How can a small helical protein hold on to a surface dominated by long, positively charged side chains and polar loops? Such groups are comfortable in water, and a binder has to repay the cost of taking that water away. The site considered here, on an AraC-type arabinose-binding/dimerisation domain-containing protein from Photobacterium damselae, is rich in arginine and has few strongly hydrophobic residues.

Target sequence: MKHAIEFTHHNHPFLHVGSRKKSTHSFFIVVEKGAVLVRLGKNEHLVSAGTGFWLPFDCLHALTALPGTNYYQVDFSIRLTTAVCSHAGFFKVTPLIAALLDELSQTASEQHQWEGPEGRILKVLADKAAQLKVSTKTLSPALAERHHSALTLILNGSKITENSDIKAIESVFNQSVKELESCMLMREAIRLQRSGRKLAQIATELSVPETLLNTLALPILGKPL

Starting minibinder, 63 residues: MTKEEAREELFYELNQYLDADEKDFNFMMSEKPTEEELREQLKDIDDPPMVEYMIELYNIVMS

Structure prediction before any mutation:
């Protein structure tokens, strides 16, 4: 990190499947548009638009950004003297936090000056980060708990059929369940590719034609598989 | 460290970082990648010290 606190605005027009890594800094994300899936161990948390998620230093995690997702990230150096939350979880995005992030987004992060207005905003965000109330008691604060089993099924690559689950999930993602299922298929394809499988082997293991994977790759990943 | 200990540790770390199950791991090992090939396969792991550790473990396993 160049500064004690850094802001990044992420824009993902295509599915972005992050590898698992340990955080080298504590950070939070706030989703502006779309959704980010935060995997902690065997649990995957849905961070939808308007929602915040905190990750402490040294937390093993993986982020998946669904196509059309924009989110803010604020990184906090471990050298900061301000006490910050030591466990991961959701937090409520207050109007102040949202306004500070929006203001930071008006200038490219490379042009942010630590000794200037951006640095002062970042220091206020550090004070707010120290006051966050963080929880992982839910997989998604935006989705009623009765639908969380269906959400888990989709995120693990299964199909769902109950209309009430479908409607609730589509409302939170602002996407069809079929689009989500295709994204999860392509994410699993990437996982298999990372293990060394070639396209034919991936197609066999997923029980789909190679042509389907090829057809889905450009619109979902923005590149071949 | 023994070859078997290195193999178990490598499997553990690949499971943690790539979500590799036993089938995935056995496939990776059966391909007997060169160090260069394994580094390419691990390129998406954004943890350079861990990648170096995995390579060290792999070299013990294949020694």
């Amino acid at each position: 990190m160049k500064h004690a606190i850094e802001f990044t605005h992420h824009n993902h027009p295509f599915l972005h499947v992050g590898s698992r890594k340990k955080s080298t800094h504590s950070f939070f994300i706030v989703v502006e548009k779309g959704a980010v899936l935060v995997r902690l161990g065997k649990n995957e948390h849905l961070v939808s638009a308007g929602t915040g998620f905190w990750l402490p230093f040294d937390c093993l995690h993986a982020l998946t950004a669904l196509p059309g997702t924009n989110y803010y990230q604020v990184d906090f150096s471990i050298r900061l003297t301000t006490a910050v939350c030591s466990h991961a979880g959701f937090f409520k995005v207050t109007p102040l936090i949202a306004a500070l992030l929006d203001e930071l987004s008006q200038t490219a992060s490379e042009q942010h000056q630590w000794e200037g207005p951006e640095g002062r905003i970042l220091k206020v965000l550090a004070d707010k980060a120290a006051q966050l109330k963080v929880s992982t008691k839910t997989l998604s604060p935006a989705l009623a708990e009765r639908h969380h089993s269906a959400l888990t099924l989709i995120l693990n690559g299964s199909k769902i059929t109950e209309n009430s689950d479908i409607k609730a999930i589509e409302s939170v993602f602002n996407q069809s369940v079929k689009e989500l299922e295709s994204c999860m298929l392509m994410r699993e394809a990437i996982r298999l590719q990372r293990s060394g499988r070639k396209l034919a082997q991936i197609a066999t293991e997923l029980s789909v034609p190679e042509t389907l994977l090829n057809t889905l790759a450009l619109p979902i990943l923005g590149k071949p598989l | 460290m023994t070859k078997e200990e290195a193999r178990e540790e490598l499997f553990y770390e690949l499971n943690q970082y790539l979500d590799a199950d036993e089938k995935d791991f056995n496939f990776m090992m059966s391909e007997k990648p060169t160090e260069e090939e394994l580094r390419e396969q691990l390129k998406d792991i954004d943890d350079p010290p861990m990648v170096e550790y995995m390579i060290e473990l792999y070299n013990i396993v294949m020694s």

All structures and binding effects here are computed, not measured, and may be mistaken. Each mutant is made from the current lead, the best design so far, and compared with it. The first lead is the starting design, which cannot be placed on the target with confidence.

What is the predicted binding outcome of Phe27His, in the binder's second helix?

Result: Impaired binding. Histidine is smaller and more polar than phenylalanine, so lost hydrophobic surface may be the cause, but neither design has a reliable pose to test that idea against. Phe27 stays.

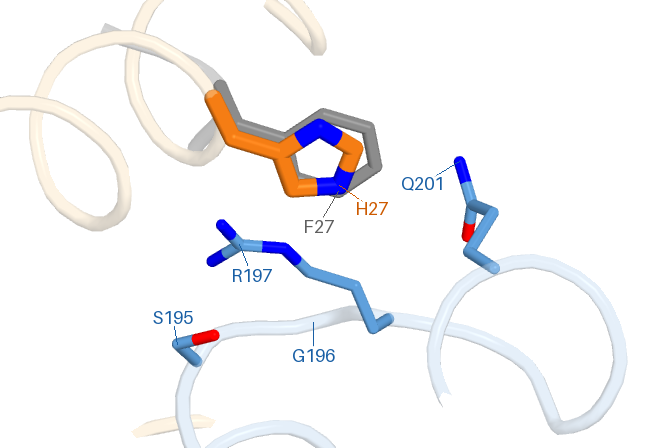
Phe27His near target Ser195, Gly196, Arg197 and Gln201, with the old side chain gray, the new one orange and target residues blue. Each close-up shows one of several predicted models, with close polar atoms joined by dashes; the discussion ignores those that don't recur across predictions.

What is the modelled binding consequence of Gln16Asn, in the binder's first helix?

Result: Negligible. The side chain keeps its amide and loses a methylene group. The binder's placement remains uncertain, and the replacement is not kept.

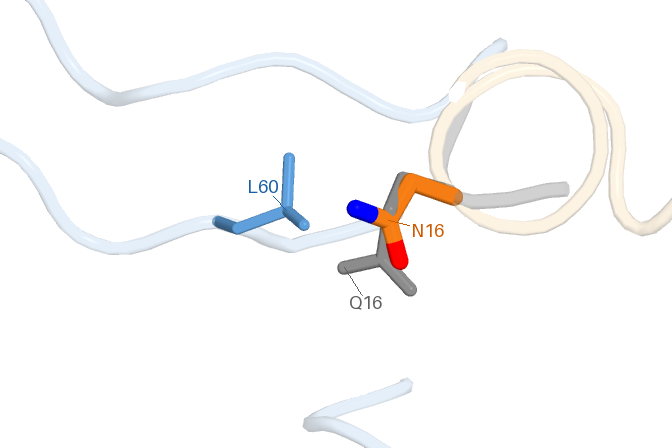
Gln16Asn, shown with target Leu60.

How is predicted binding affected by Asp44Tyr, in a binder loop?

Result: Hardly at all. The mutant does take up a defined pose, with the Tyr44 backbone hydrogen bonding to target Ser19 and the residue resting against target Arg194. These contacts bring no clear advantage, so the starting design remains the lead.

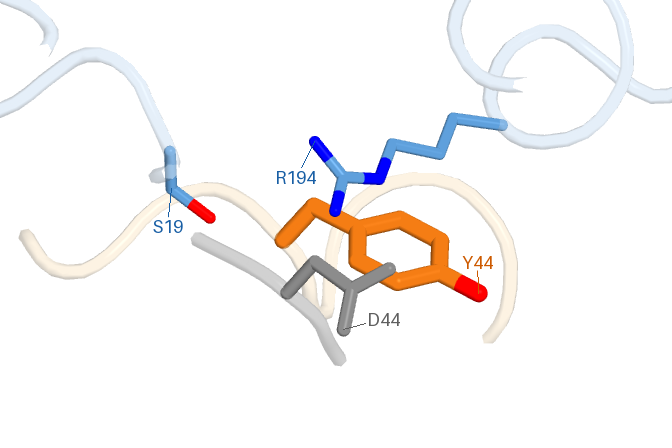
Asp44Tyr, shown with target Ser19 and Arg194.

Is the Phe27Asp mutant expected to bind more tightly than the current lead?

Result: No, less tightly. An acid might seem suited to an arginine-rich site, yet both polar replacements of this phenyl ring fare poorly. That suggests a preference for a hydrophobic group, although there are no trustworthy contacts before or after the change.

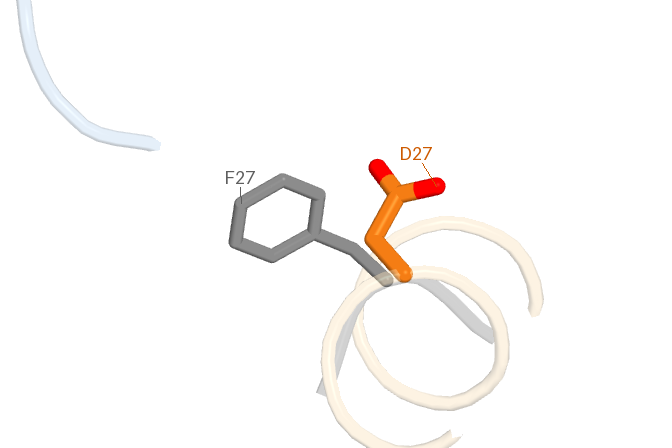
Phe27Asp, with the old binder laid onto the new pose and no target residue close enough to draw.

Does Asp46Gln, in a binder loop, make the modelled binder stickier?

Result: No, about equally sticky. A short acid becomes a longer, neutral amide. With neither design settling convincingly on the target, this says little about what the position prefers, and Asp46 stays.

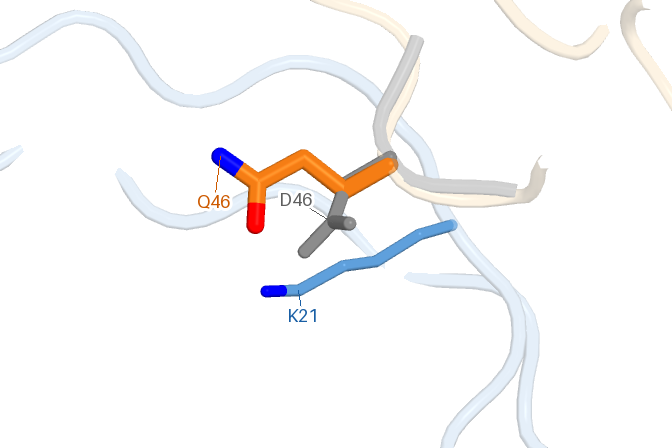
Asp46Gln, shown with target Lys21.

What binding outcome is computed for Ala20Tyr, in the loop after the binder's first helix?

Result: Improved binding. The previously uncertain binder now has a defined pose, in which Tyr20 lies against target Arg194 and Ser195 and hydrogen bonds to the Arg194 backbone. A broad ring tipped with a hydroxyl offers both surface and direction that alanine's methyl cannot, and this probably anchors the loop. The mutant becomes the current lead.

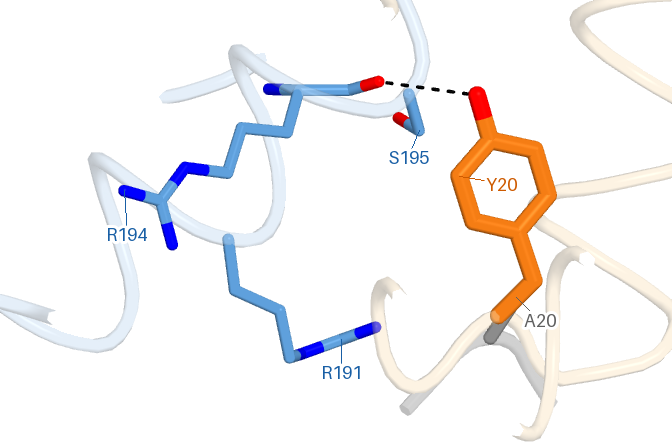
Ala20Tyr, shown with target Arg191, Arg194 and Ser195.

With Tyr20 in the binder, what verdict describes the predicted consequence of Asp44Tyr?

Result: Decline. In the current lead, Asp44 sits against target Arg194 and forms a salt bridge with it, while its backbone hydrogen bonds to target Ser19. With tyrosine the pose becomes unreliable. A replacement that was neutral earlier now costs something, plausibly because there is an established charge pair to lose.

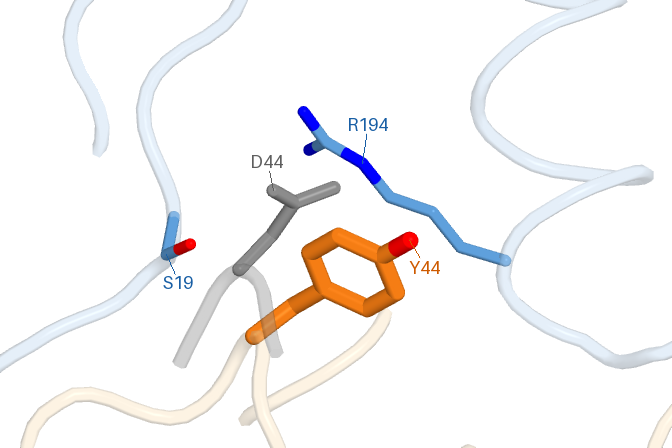
Asp44Tyr beside target Ser19 and Arg194.

How is modelled binding affected by Tyr17Gln, in the binder's first helix?

Result: Very negatively. Binder Tyr17 makes a backbone-to-backbone hydrogen bond with target Arg20, and the glutamine mutant cannot be placed reliably. Glutamine has the same backbone atoms, so that contact does not explain the loss. The lead is unchanged.

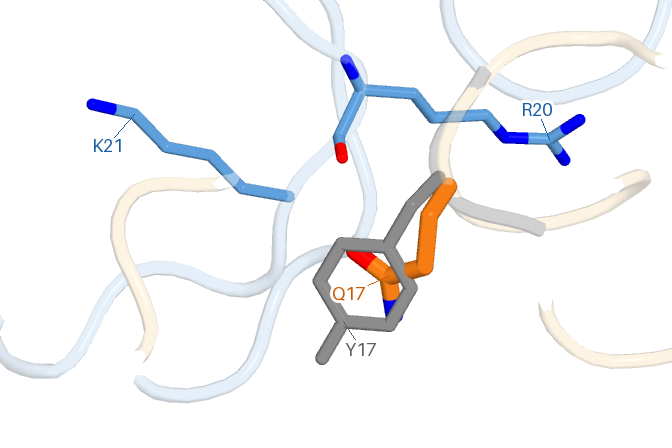
Tyr17Gln, shown with target Arg20 and Lys21.

Is Gln16Asn, now made alongside binder Tyr20, predicted to give tighter binding than the current lead has?

Result: Yes, tighter. Either residue touches target Leu60 and hydrogen bonds through its backbone to target Arg20, so the contacts leave the gain unexplained. The shorter amide may simply fit better once the binder has a settled position. Asn16 is carried forward with Tyr20.

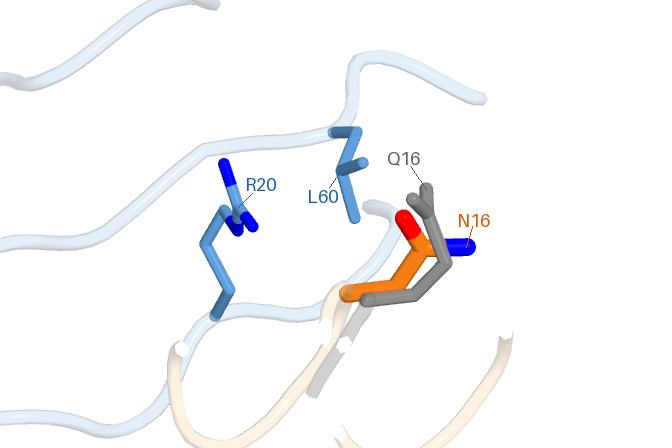
Gln16Asn, shown with target Arg20 and Leu60.

Is Gln41Arg, in the binder's third helix, expected to make it stickier?

Result: No, far less sticky. Binder Gln41 rests against target Gly196, and with arginine there is no longer a dependable pose. That glycine lies between target Arg194 and Arg197, so a longer, positive side chain may meet both crowding and repulsion. Gln41 stays.

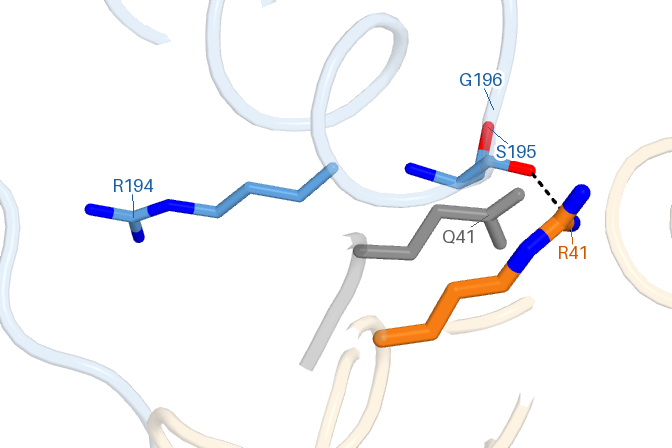
Gln41Arg, shown with target Arg194, Ser195 and Gly196.

What is the predicted binding outcome of Tyr17Ala, in the binder's first helix?

Result: Greatly improved binding. In the current lead, Tyr17 leans on target Arg20 and Lys21. Alanine gives up that packing but keeps the backbone-to-backbone hydrogen bond with Arg20. Meanwhile, the hydrogen bond to target Ser19 passes from the backbone of binder Asp44 to that of Asp46.

Removing the ring probably lets the binder seat itself differently against this target loop. Since glutamine fared badly here in an earlier lead, the benefit seems to require a really small side chain. Ala17 joins the lead.

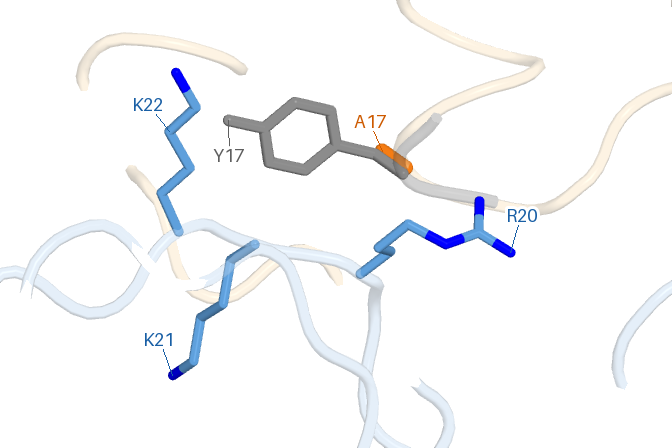
Tyr17Ala, shown with target Arg20, Lys21 and Lys22.

Briefly, what is the computed binding consequence of Asp44Tyr in the lead carrying Ala17?

Result: Steep decline. Binder Asp44 no longer bonds to target Ser19, but it still lies against target Arg194 and pairs with its charge. Tyrosine cannot form that salt bridge, and the mutant's placement is uncertain, which points to the charge pair as the valuable contact. Asp44 stays.

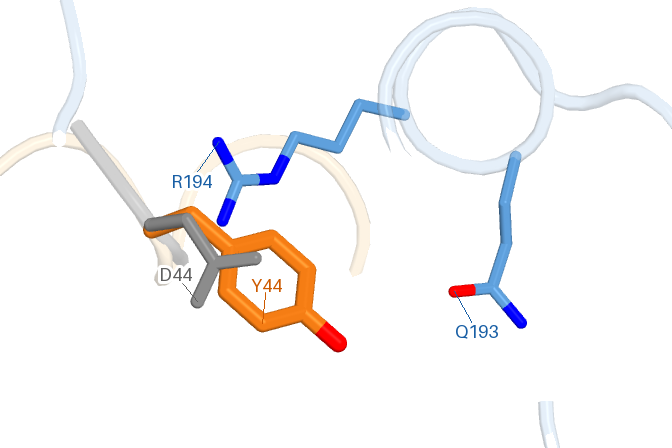
Asp44Tyr, shown with target Gln193 and Arg194.

How is predicted binding affected by the binder loop replacement Asp46Glu?

Result: Positively. Asp46 already has a salt bridge with target Lys21 and a hydrogen bond from its backbone to target Ser19. Glutamate keeps both, adds side-chain hydrogen bonds to the backbone and side chain of Ser19, and lies against Lys21. The extra methylene appears to give the same charge a more useful reach. Glu46 is carried forward.

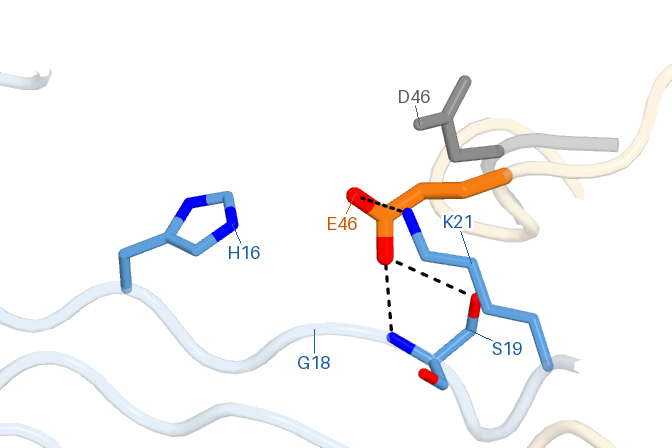
Asp46Glu, shown with target His16, Gly18, Ser19 and Lys21.

Is Phe27Asp, made with binder Glu46 in place, modelled to bind more tightly than the current lead?

Result: No, far less tightly. The binder's Phe27 ring covers target Gly196, Arg197 and Gln201, whereas the aspartate mutant finds no convincing pose. Glycine leaves its backbone open to a flat ring, and a short, strongly hydrated carboxylate is probably a poor substitute even near an arginine. Phe27 is retained.

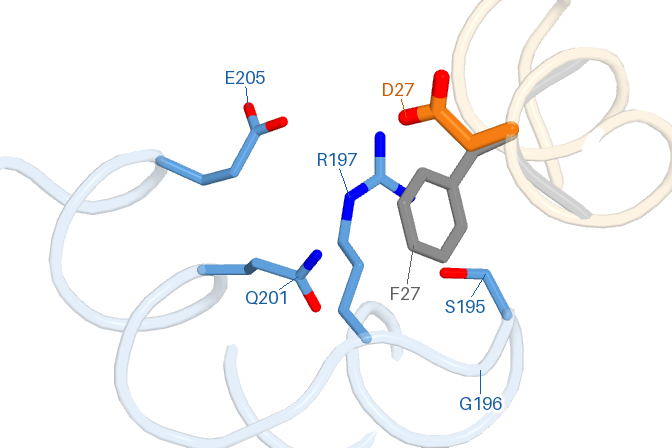
Phe27Asp, with the mutant laid onto the earlier design's pose beside target Ser195, Gly196, Arg197, Gln201 and Glu205.

Is the loop replacement Asp44Lys predicted to make the binder stickier?

Result: No, much less sticky. Aspartate's salt bridge and close contact with target Arg194 give way to an uncertain pose. Reversing the charge presumably turns attraction into repulsion, and the mutant is set aside.

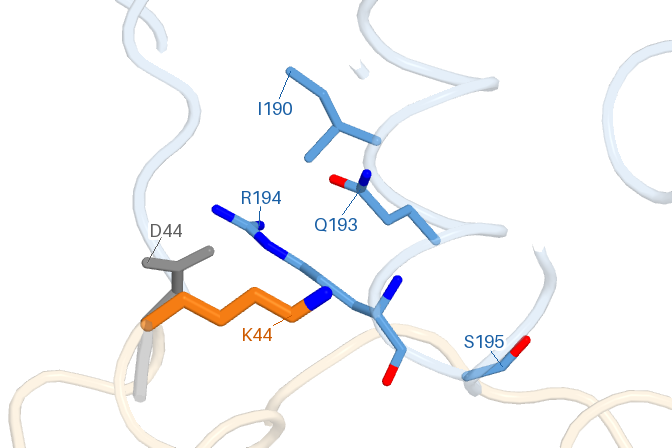
Asp44Lys, with the mutant laid onto the earlier design's pose beside target Ile190, Gln193, Arg194 and Ser195.

What binding outcome is expected from Ala17Tyr, which returns the starting residue to the binder's first helix?

Result: Severely impaired binding. Tyrosine keeps the backbone bond with target Arg20 and regains contact with target Lys21. However, binder Glu46 loses all its hydrogen bonds to target Ser19, which returns to the backbone of binder Asp44. This supports the inference that bulk at position 17 keeps another part of the binder from its better arrangement. Ala17 stays.

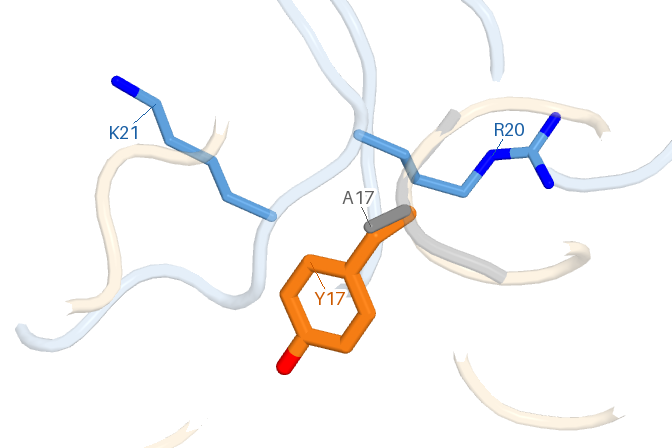
Ala17Tyr, shown with target Arg20 and Lys21.

In brief, what is the modelled consequence of Gln41Arg now that the binder carries Ala17 and Glu46?

Result: Sharp decline. This time the mutant has a defined pose. Where glutamine touches only target Gly196, arginine also touches target Arg194 and Ser195 and hydrogen bonds to the Ser195 backbone. The added contacts do not account for the loss, but the cost of placing a positive charge among arginines may outweigh them. Gln41 is kept.

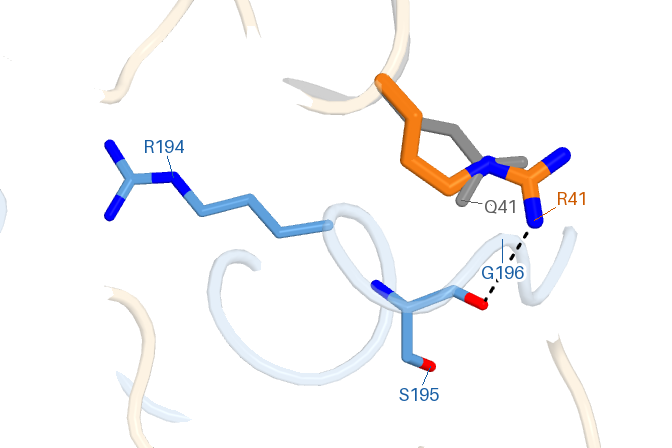
Gln41Arg beside target Arg194, Ser195 and Gly196.

How is computed binding affected by Asp44Tyr with Glu46 in the same binder loop?

Result: Negatively. Tyrosine still lies against target Arg194, but the salt bridge is gone. Binder Gln41 also loses contact with target Gly196, and binder Glu46 loses its side-chain hydrogen bond to the target Ser19 side chain. The aspartate therefore seems to help position its neighbours, and it stays.

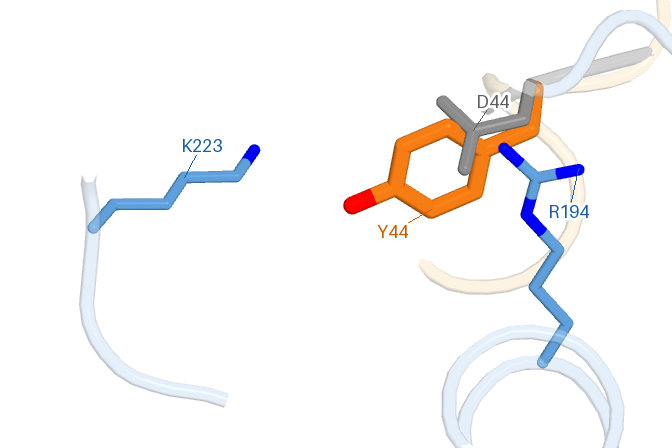
Asp44Tyr, shown with target Arg194 and Lys223.

The best design overall is Gln16Asn/Tyr17Ala/Ala20Tyr/Asp46Glu. It is predicted to bind far better than the starting design, and its interface is modelled with confidence.

Final sequence: MTKEEAREELFYELNNALDYDEKDFNFMMSEKPTEEELREQLKDIEDPPMVEYMIELYNIVMS

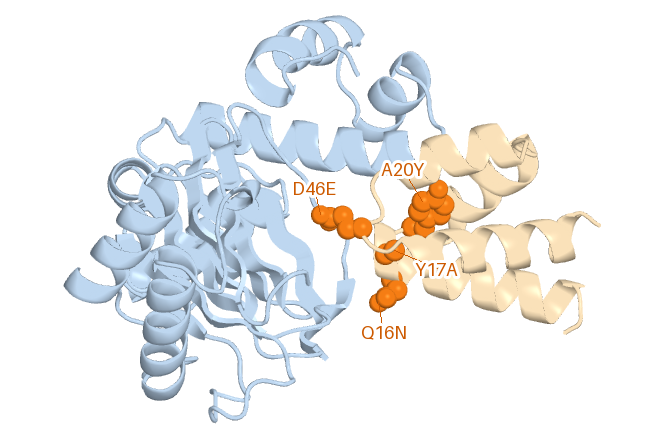
The whole final complex, with the target pale blue, the binder pale orange and side chains that differ from the start as orange spheres.

For this target, the predictions favor acids placed where they can reach particular basic residues. Binder Asp44 pairs with target Arg194, and binder Glu46 spans target Lys21 and Ser19 better than the shorter aspartate does. The final model also pairs binder Asp19 with target Arg20 and Arg39, binder Asp24 with target Arg191 and Arg197, and binder Lys23 with target Glu205, although that lysine sits near the like charge of Arg197. No mutant tests those three binder positions.

The predictions also favor aromatic rings along the target stretch from Arg194 to Gln201, with binder Tyr20 supplying surface and a hydrogen bond to the backbone, and binder Phe27 covering the area around target Gly196. Where the binder's first helix meets target Arg20 through its backbone, they favor short side chains, asparagine at 16 and especially alanine at 17.

In the binder, the models argue against tyrosine or glutamine at 17, polar replacements at 27, positive charge at 41 or 44, and giving up the acid at 44 once the pose is established. They also favor judging a replacement by its effect on the whole interface, since a side chain can gain contacts of its own while predicted binding falls.